Designing a nanobody against a CARD domain-containing protein of Eleutherodactylus coqui

A surface that mixes acidic and nonpolar side chains sets a binder two tasks: it must cover the greasy groups, and it must offer partners to the charges it takes away from water. The site on this CARD domain-containing protein from the frog Eleutherodactylus coqui posed that problem across a stretch of helices and loops. All the structures and binding outcomes here were computed, and none was measured.

Target sequence: MISYCFLFIFTEKMQDLASATQRLSLREVSCGLSQHHSNHFLDIHLGDLTRLITMVAPVLDDLLPQKLISHEQYHNVHKEKSTEKQMRALYDCTSCLRDVDKDKVIKALRRHNPSSRIWELDSL

Starting nanobody (VHH): DVQLVESGGGLVQPGGSLRLSCAASESIYNVNALAWYRQGPGEQRELVAVIYKFVPTKYADSVKGRFTISRDNAKNMVYLLMSNLRPEDTAVYYCNRRRRGPWGQGTQVTVSS

Residues are numbered sequentially along each chain, without an antibody numbering scheme. The nanobody met the target with all three of its binding loops, CDR1, CDR2 and CDR3. Each design was made from, and compared with, the best one so far, called the parent sequence.

1. The R97N variant was predicted to bind less tightly than the parent sequence. Arg97, in the binder's CDR3, had rested against Leu124 at the end of the target chain. With the shorter, neutral asparagine, the complex could not be modelled reliably. Lost reach or lost bulk may have mattered, but no dependable contacts were available to show it.

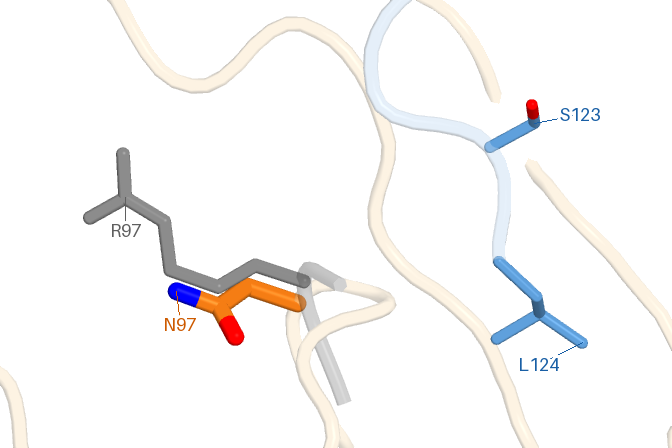
R97N is shown with the old side chain in gray, the new one in orange, and target Ser123 and Leu124 in blue. The close-ups each come from a single predicted structure, whose polar contacts are dashed; the text counts only contacts that most of the models share.

2. When V31N was introduced, the modelled complex was about as tight as before. Val31 in CDR1 had only grazed target Ser123, and asparagine brushed Asp122 and Ser123. Binder Arg97 also lost touch with Leu124, at no evident cost. Position 31 appeared peripheral, and the parent sequence was kept.

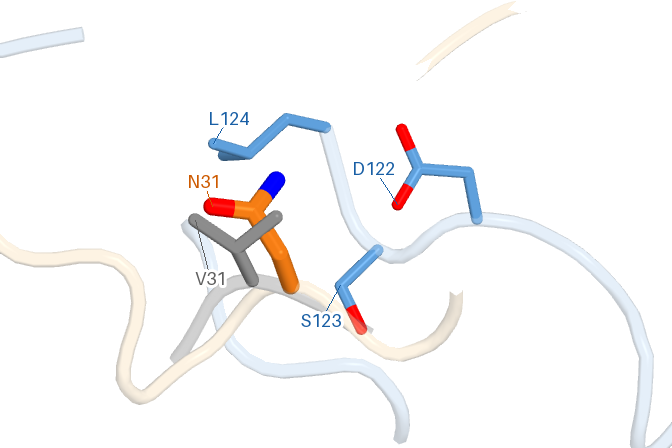
V31N is shown with target Asp122, Ser123 and Leu124.

3. For K53Y, the computed verdict was a severe impairment of binding. Lys53 in CDR2 had formed a salt bridge with target Asp103, and the variant had no trustworthy placement on the target. Tyrosine can donate a hydrogen bond but carries no positive charge, so the carboxylate probably lost a partner it needed.

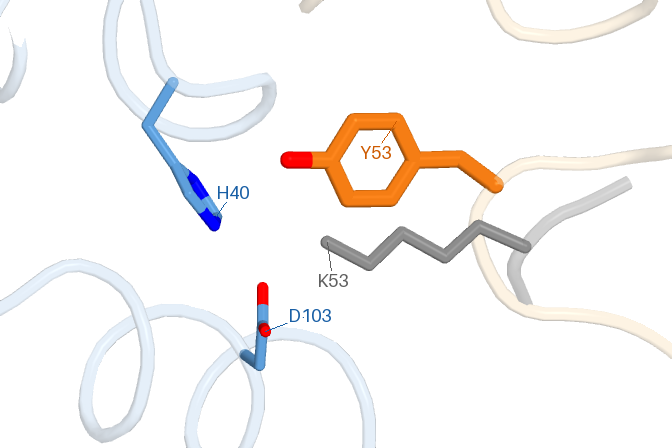
K53Y is shown with target His40 and Asp103.

4. With F54V, the binder was expected to hold the target far more loosely. Phe54 in CDR2 had lain against target Phe41, Asp103 and Ile106, while its backbone hydrogen-bonded to Arg110. No reliable binding geometry emerged for valine. A small branched side chain presumably could not cover the surface that the ring had spanned.

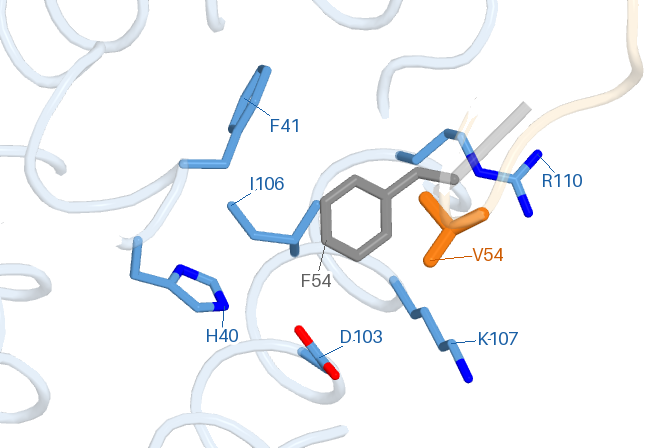
F54V, laid onto the parent's pose, is shown with target Phe41, Asp103, Ile106 and Arg110.

5. Y52F left predicted affinity about level. Either ring at this CDR2 position leaned on target Glu120, suggesting that the hydroxyl added little. Elsewhere, the binder lost the hydrogen bond from its Asn32 backbone to Ser123 and the contact of Arg97 with Leu124. The edit was not adopted at this point.

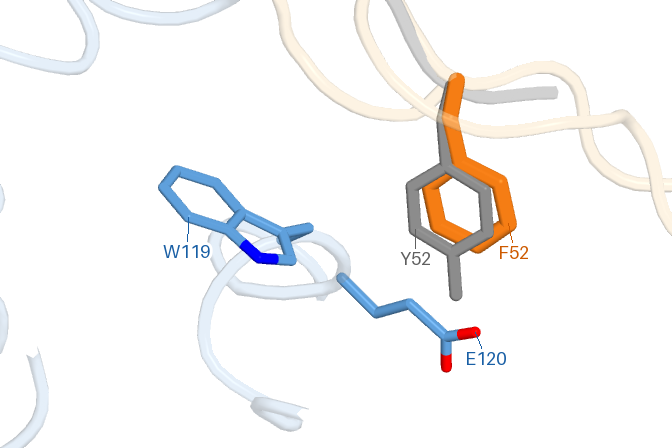
Y52F is shown with target Trp119 and Glu120.

6. The A33R variant was predicted to bind more tightly than the parent sequence. Ala33 in CDR1 had scarcely reached target Asp122, whereas arginine settled against it. Binder Arg99 in CDR3 also gained a hydrogen bond to the backbone of Glu120. A long, positive side chain plausibly suited this acidic loop, although Arg33 itself showed no salt bridge. This design became the parent sequence.

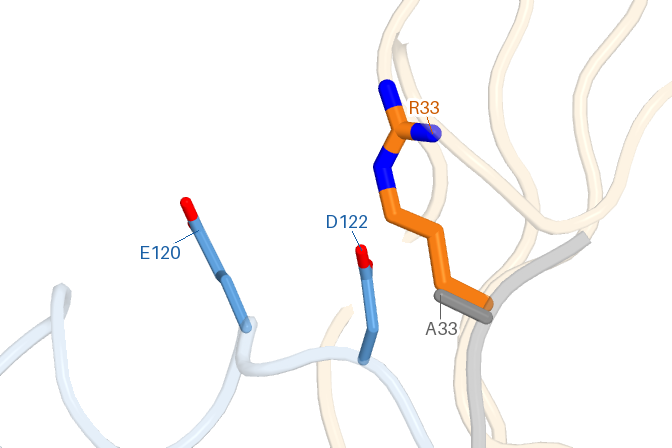
A33R is shown with target Glu120 and Asp122.

7. Introducing R97Y made no real difference to computed binding. In the current parent, Arg97 hydrogen-bonded to the backbone of target Leu124, and tyrosine lay against that residue instead. Since neutral tyrosine was tolerated where asparagine was not, size may have counted for more than charge. The parent sequence stayed as it was.

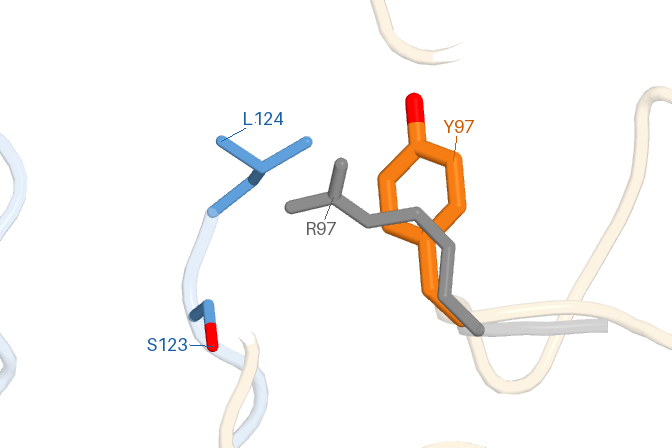
R97Y is shown with target Ser123 and Leu124.

8. The verdict on N32M+F54T was a large drop in predicted binding. Asn32 in CDR1 had touched target Phe41 and hydrogen-bonded to the backbones of Trp119 and Leu121, with its own backbone bonded to Ser123. Methionine lacks that side-chain amide, and threonine removed the ring that had covered Phe41 and Ile106. The variant could not be placed with any certainty, and the blame could not be divided between the edits.

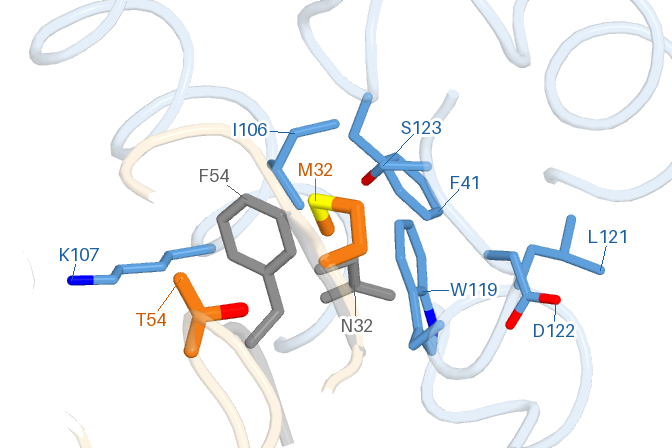
N32M+F54T, laid onto the parent's pose, is shown with target Phe41, Ile106, Trp119, Leu121 and Ser123.

9. With F54M, the modelled grip on the target was much looser. The contacts of binder Phe54 with Phe41, Asp103 and Ile106 gave way to an uncertain complex. Methionine is nonpolar and fairly large, so hydrophobicity alone seemed insufficient. Together with the valine result, this pointed to a need for a flat, rigid ring.

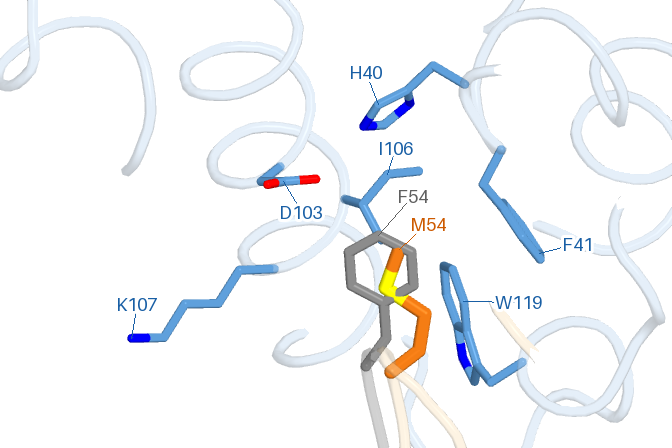
F54M is shown with target Phe41, Asp103, Ile106 and Trp119.

10. V55A brought a gain in predicted affinity. Valine and alanine at this CDR2 position both sat against target Trp119, so the contacts did not explain the gain. Perhaps a lone methyl group fitted more comfortably beside the indole. The edit joined A33R in the parent sequence.

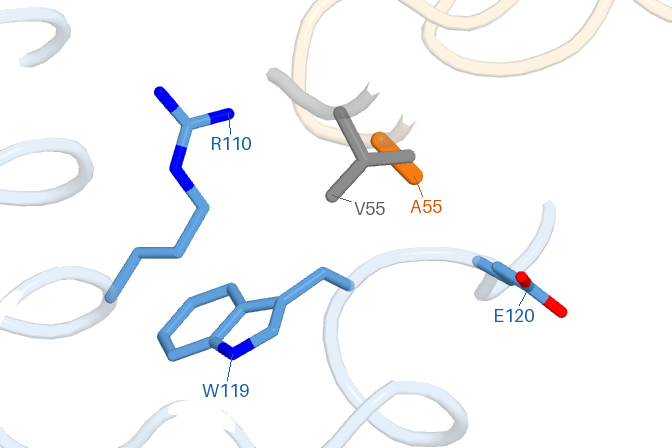
V55A is shown with target Arg110, Trp119 and Glu120.

11. The Y52L variant was expected to bind far less tightly than the parent sequence. Binder Tyr52 had leaned on target Glu120, but leucine only skimmed Trp119 and Asp122. In CDR1, Asn30 lost its contact with His40 and its backbone hydrogen bond to Ser123, and Asn32 lost its bond to the Trp119 backbone. The ring may therefore have helped to seat the neighbouring loop too.

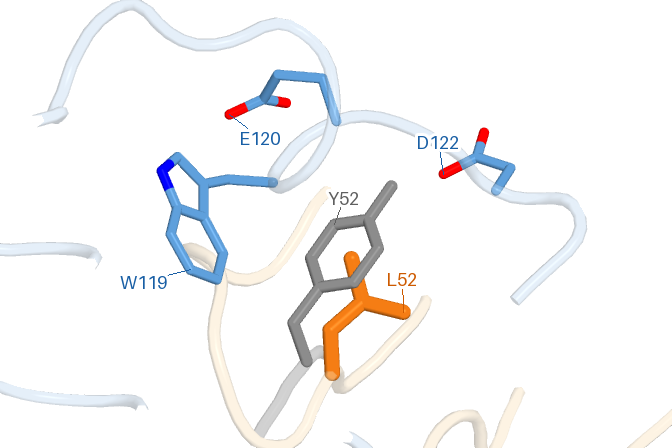
Y52L is shown with target Trp119, Glu120 and Asp122.

12. When N32T+K53Y was introduced, the predicted complex was far weaker. The edits removed the binder amide that had bonded to the backbones of target Trp119 and Leu121, along with the lysine that had paired with Asp103. No dependable arrangement was found. K53Y had already been very damaging alone, so this design said little about threonine at position 32.

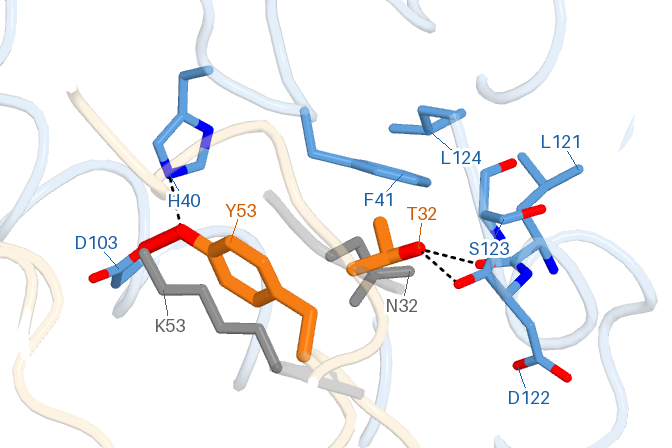
N32T+K53Y is shown with target Phe41, Asp103, Leu121 and Ser123.

13. For N32Y, the computed verdict was a heavy impairment. Tyrosine touched target Phe41, Trp119 and Leu124, hydrogen-bonded to Arg110, and made a backbone-to-backbone bond with Leu124. However, the asparagine's bonds to Trp119, Leu121 and Ser123 disappeared, and the whole binder shifted. Binder Asn30 traded its bonds with Asp99 and Ser123 for bonds to the backbones of Asn39 and Phe41 and a contact with Ile44, while Tyr52 left Glu120. The bulky ring apparently bought new contacts at the price of a better arrangement.

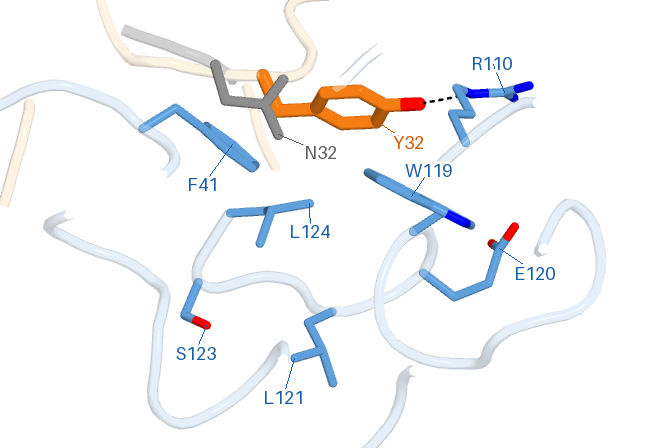
N32Y is shown with target Phe41, Arg110, Trp119, Leu121 and Leu124.

14. With Y29I+A55E, the binder was predicted to hold on far more loosely. Tyr29 in CDR1 had hydrogen-bonded to target Asp103, which an isoleucine side chain cannot do. Glutamate replaced the methyl against Trp119 with a negative charge, close to target Glu120. Either edit could have done harm, and the complex was too uncertain to tell them apart.

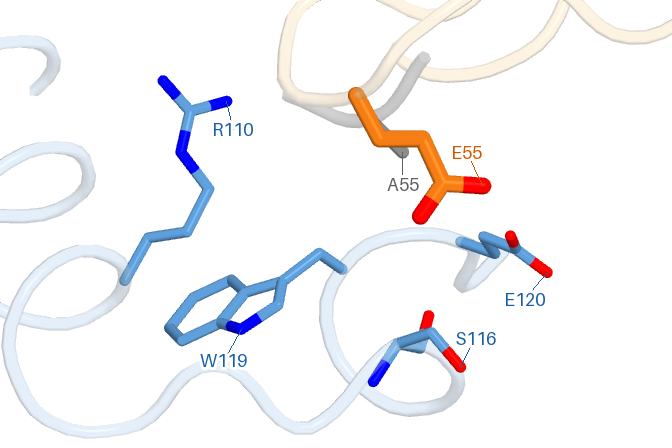
A55E, with the variant laid onto the parent's pose, is shown with target Arg110, Trp119 and Glu120.

15. Y52F+R97Y gave a rise in predicted affinity. Binder Phe52 kept the contact with target Glu120, while Tyr97 gave up the arginine's bond to the Leu124 backbone and only brushed Asp122. Binder Arg99 newly pressed against Asp122, which may have helped. Each edit alone had been neutral in an earlier parent, so neither could take the credit. Both were carried forward.

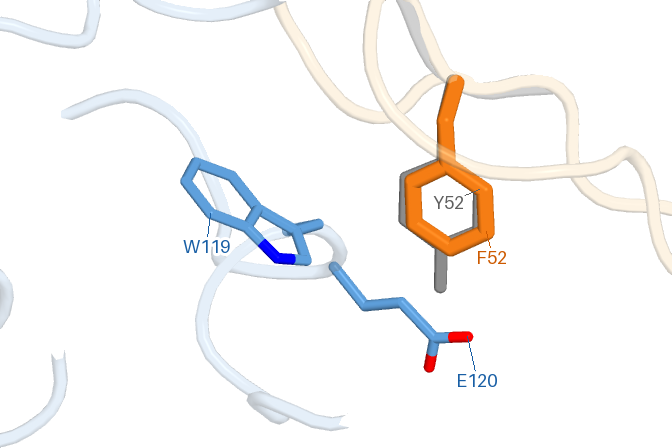
Y52F is shown with target Trp119 and Glu120.

16. The F52N variant was computed to bind much less tightly than the parent sequence. Binder Phe52 had rested on target Glu120, which asparagine hardly reached. Tyrosine and phenylalanine had both served here, whereas leucine and asparagine had not, suggesting that a broad aromatic face was what mattered.

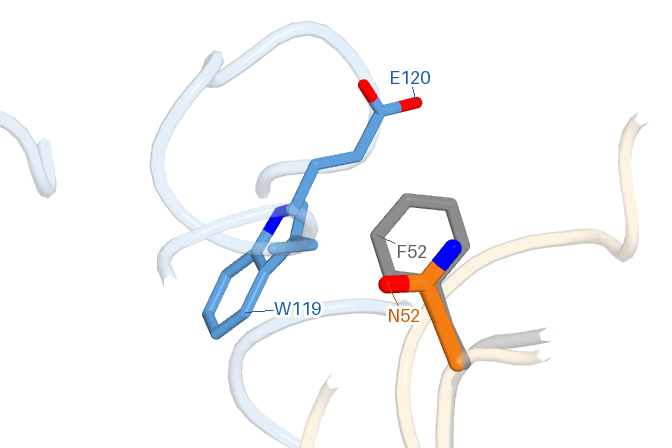
F52N is shown with target Trp119 and Glu120.

17. When K53S was introduced, the modelled complex was far weaker. The binder's salt bridge to target Asp103 vanished, and serine made only glancing contact with Arg110. A small neutral residue had now fared as badly as a large one, which pointed to the lysine's positive charge and the reach to deliver it.

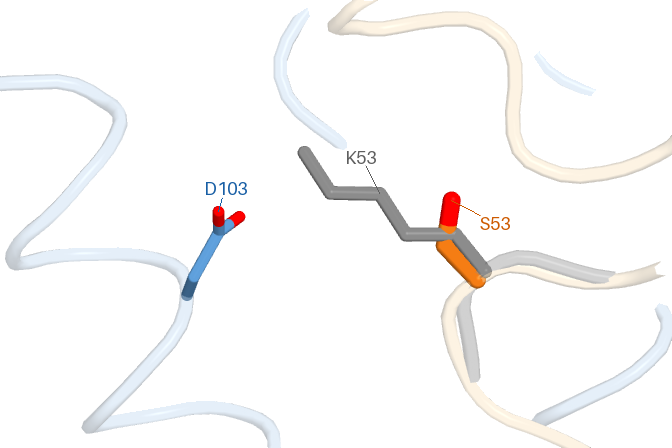
K53S is shown with target Asp103.

18. For Y29L, the predicted verdict was impaired binding. Binder Tyr29 had both hydrogen-bonded to target Asp103 and lain against it, whereas leucine kept no lasting contact with the target. Binder Tyr97 gained a contact with Leu124, evidently not enough to compensate. The hydroxyl, the ring or both probably contributed at position 29.

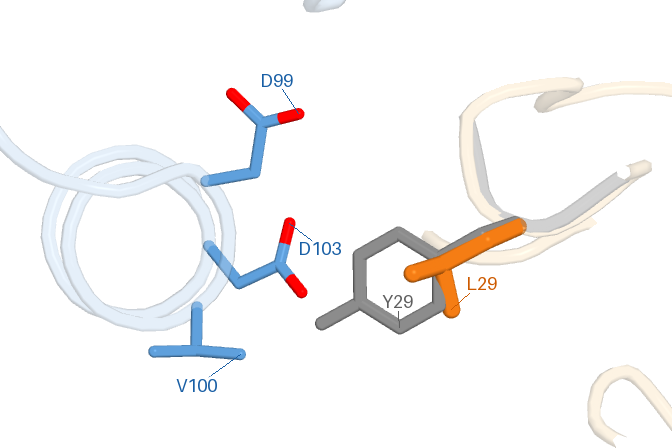
Y29L is shown with target Asp99, Val100 and Asp103.

19. With F54W, the binder was expected to hold the target about as well as the parent sequence did. Tryptophan kept the contacts with target Phe41, Asp103 and Ile106 and the backbone bond to Arg110, and also reached Lys107 and Trp119. This supported the inferred need for a ring, though the wider contact brought no clear benefit. Phe54 was retained.

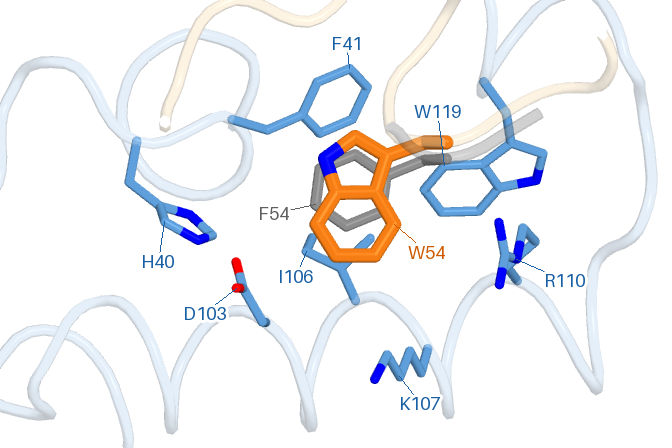
F54W is shown with target Phe41, Asp103, Ile106, Lys107, Arg110 and Trp119.

The best design overall was design 15, carrying A33R+Y52F+V55A+R97Y. It was predicted to bind far better than the starting nanobody, and its interface was modelled with confidence.

Final sequence: DVQLVESGGGLVQPGGSLRLSCAASESIYNVNRLAWYRQGPGEQRELVAVIFKFAPTKYADSVKGRFTISRDNAKNMVYLLMSNLRPEDTAVYYCNYRRRGPWGQGTQVTVSS

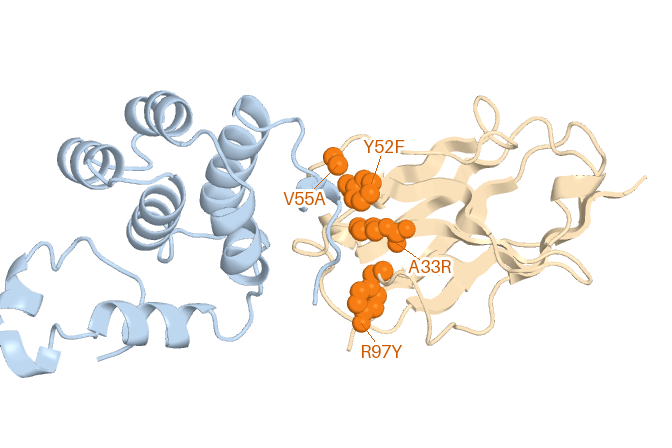
The whole final complex is shown with the target in pale blue, the binder in pale orange, and the side chains that differ from the start as orange spheres.

The predictions favored a binder anchored by CDR2, with an aromatic ring at position 54 against target Phe41, Asp103 and Ile106, and another at position 52 against Glu120. Target Asp103 was best served by binder Lys53 and Tyr29 together. In CDR1, they favored keeping the compact amide of Asn32, which bonded to the backbones of target Trp119 and Leu121. Beside Trp119, alanine was preferred to valine at binder position 55.

The target's acidic loop appeared to welcome positive side chains. Arginine was favored over alanine at binder position 33, and in the final model binder Lys58 and Arg99 formed salt bridges with Glu120 and Asp122, respectively. Those two residues were never edited, nor was binder Asn30, which bonded to target Asp99, so their importance remained untested. Binder position 31 accepted valine or asparagine, and position 97 accepted a large side chain, arginine or tyrosine.

The changes to avoid, according to the predictions, were non-aromatic residues at binder positions 52 and 54, neutral ones at 53, a bulky ring at 32, leucine at 29 and asparagine at 97.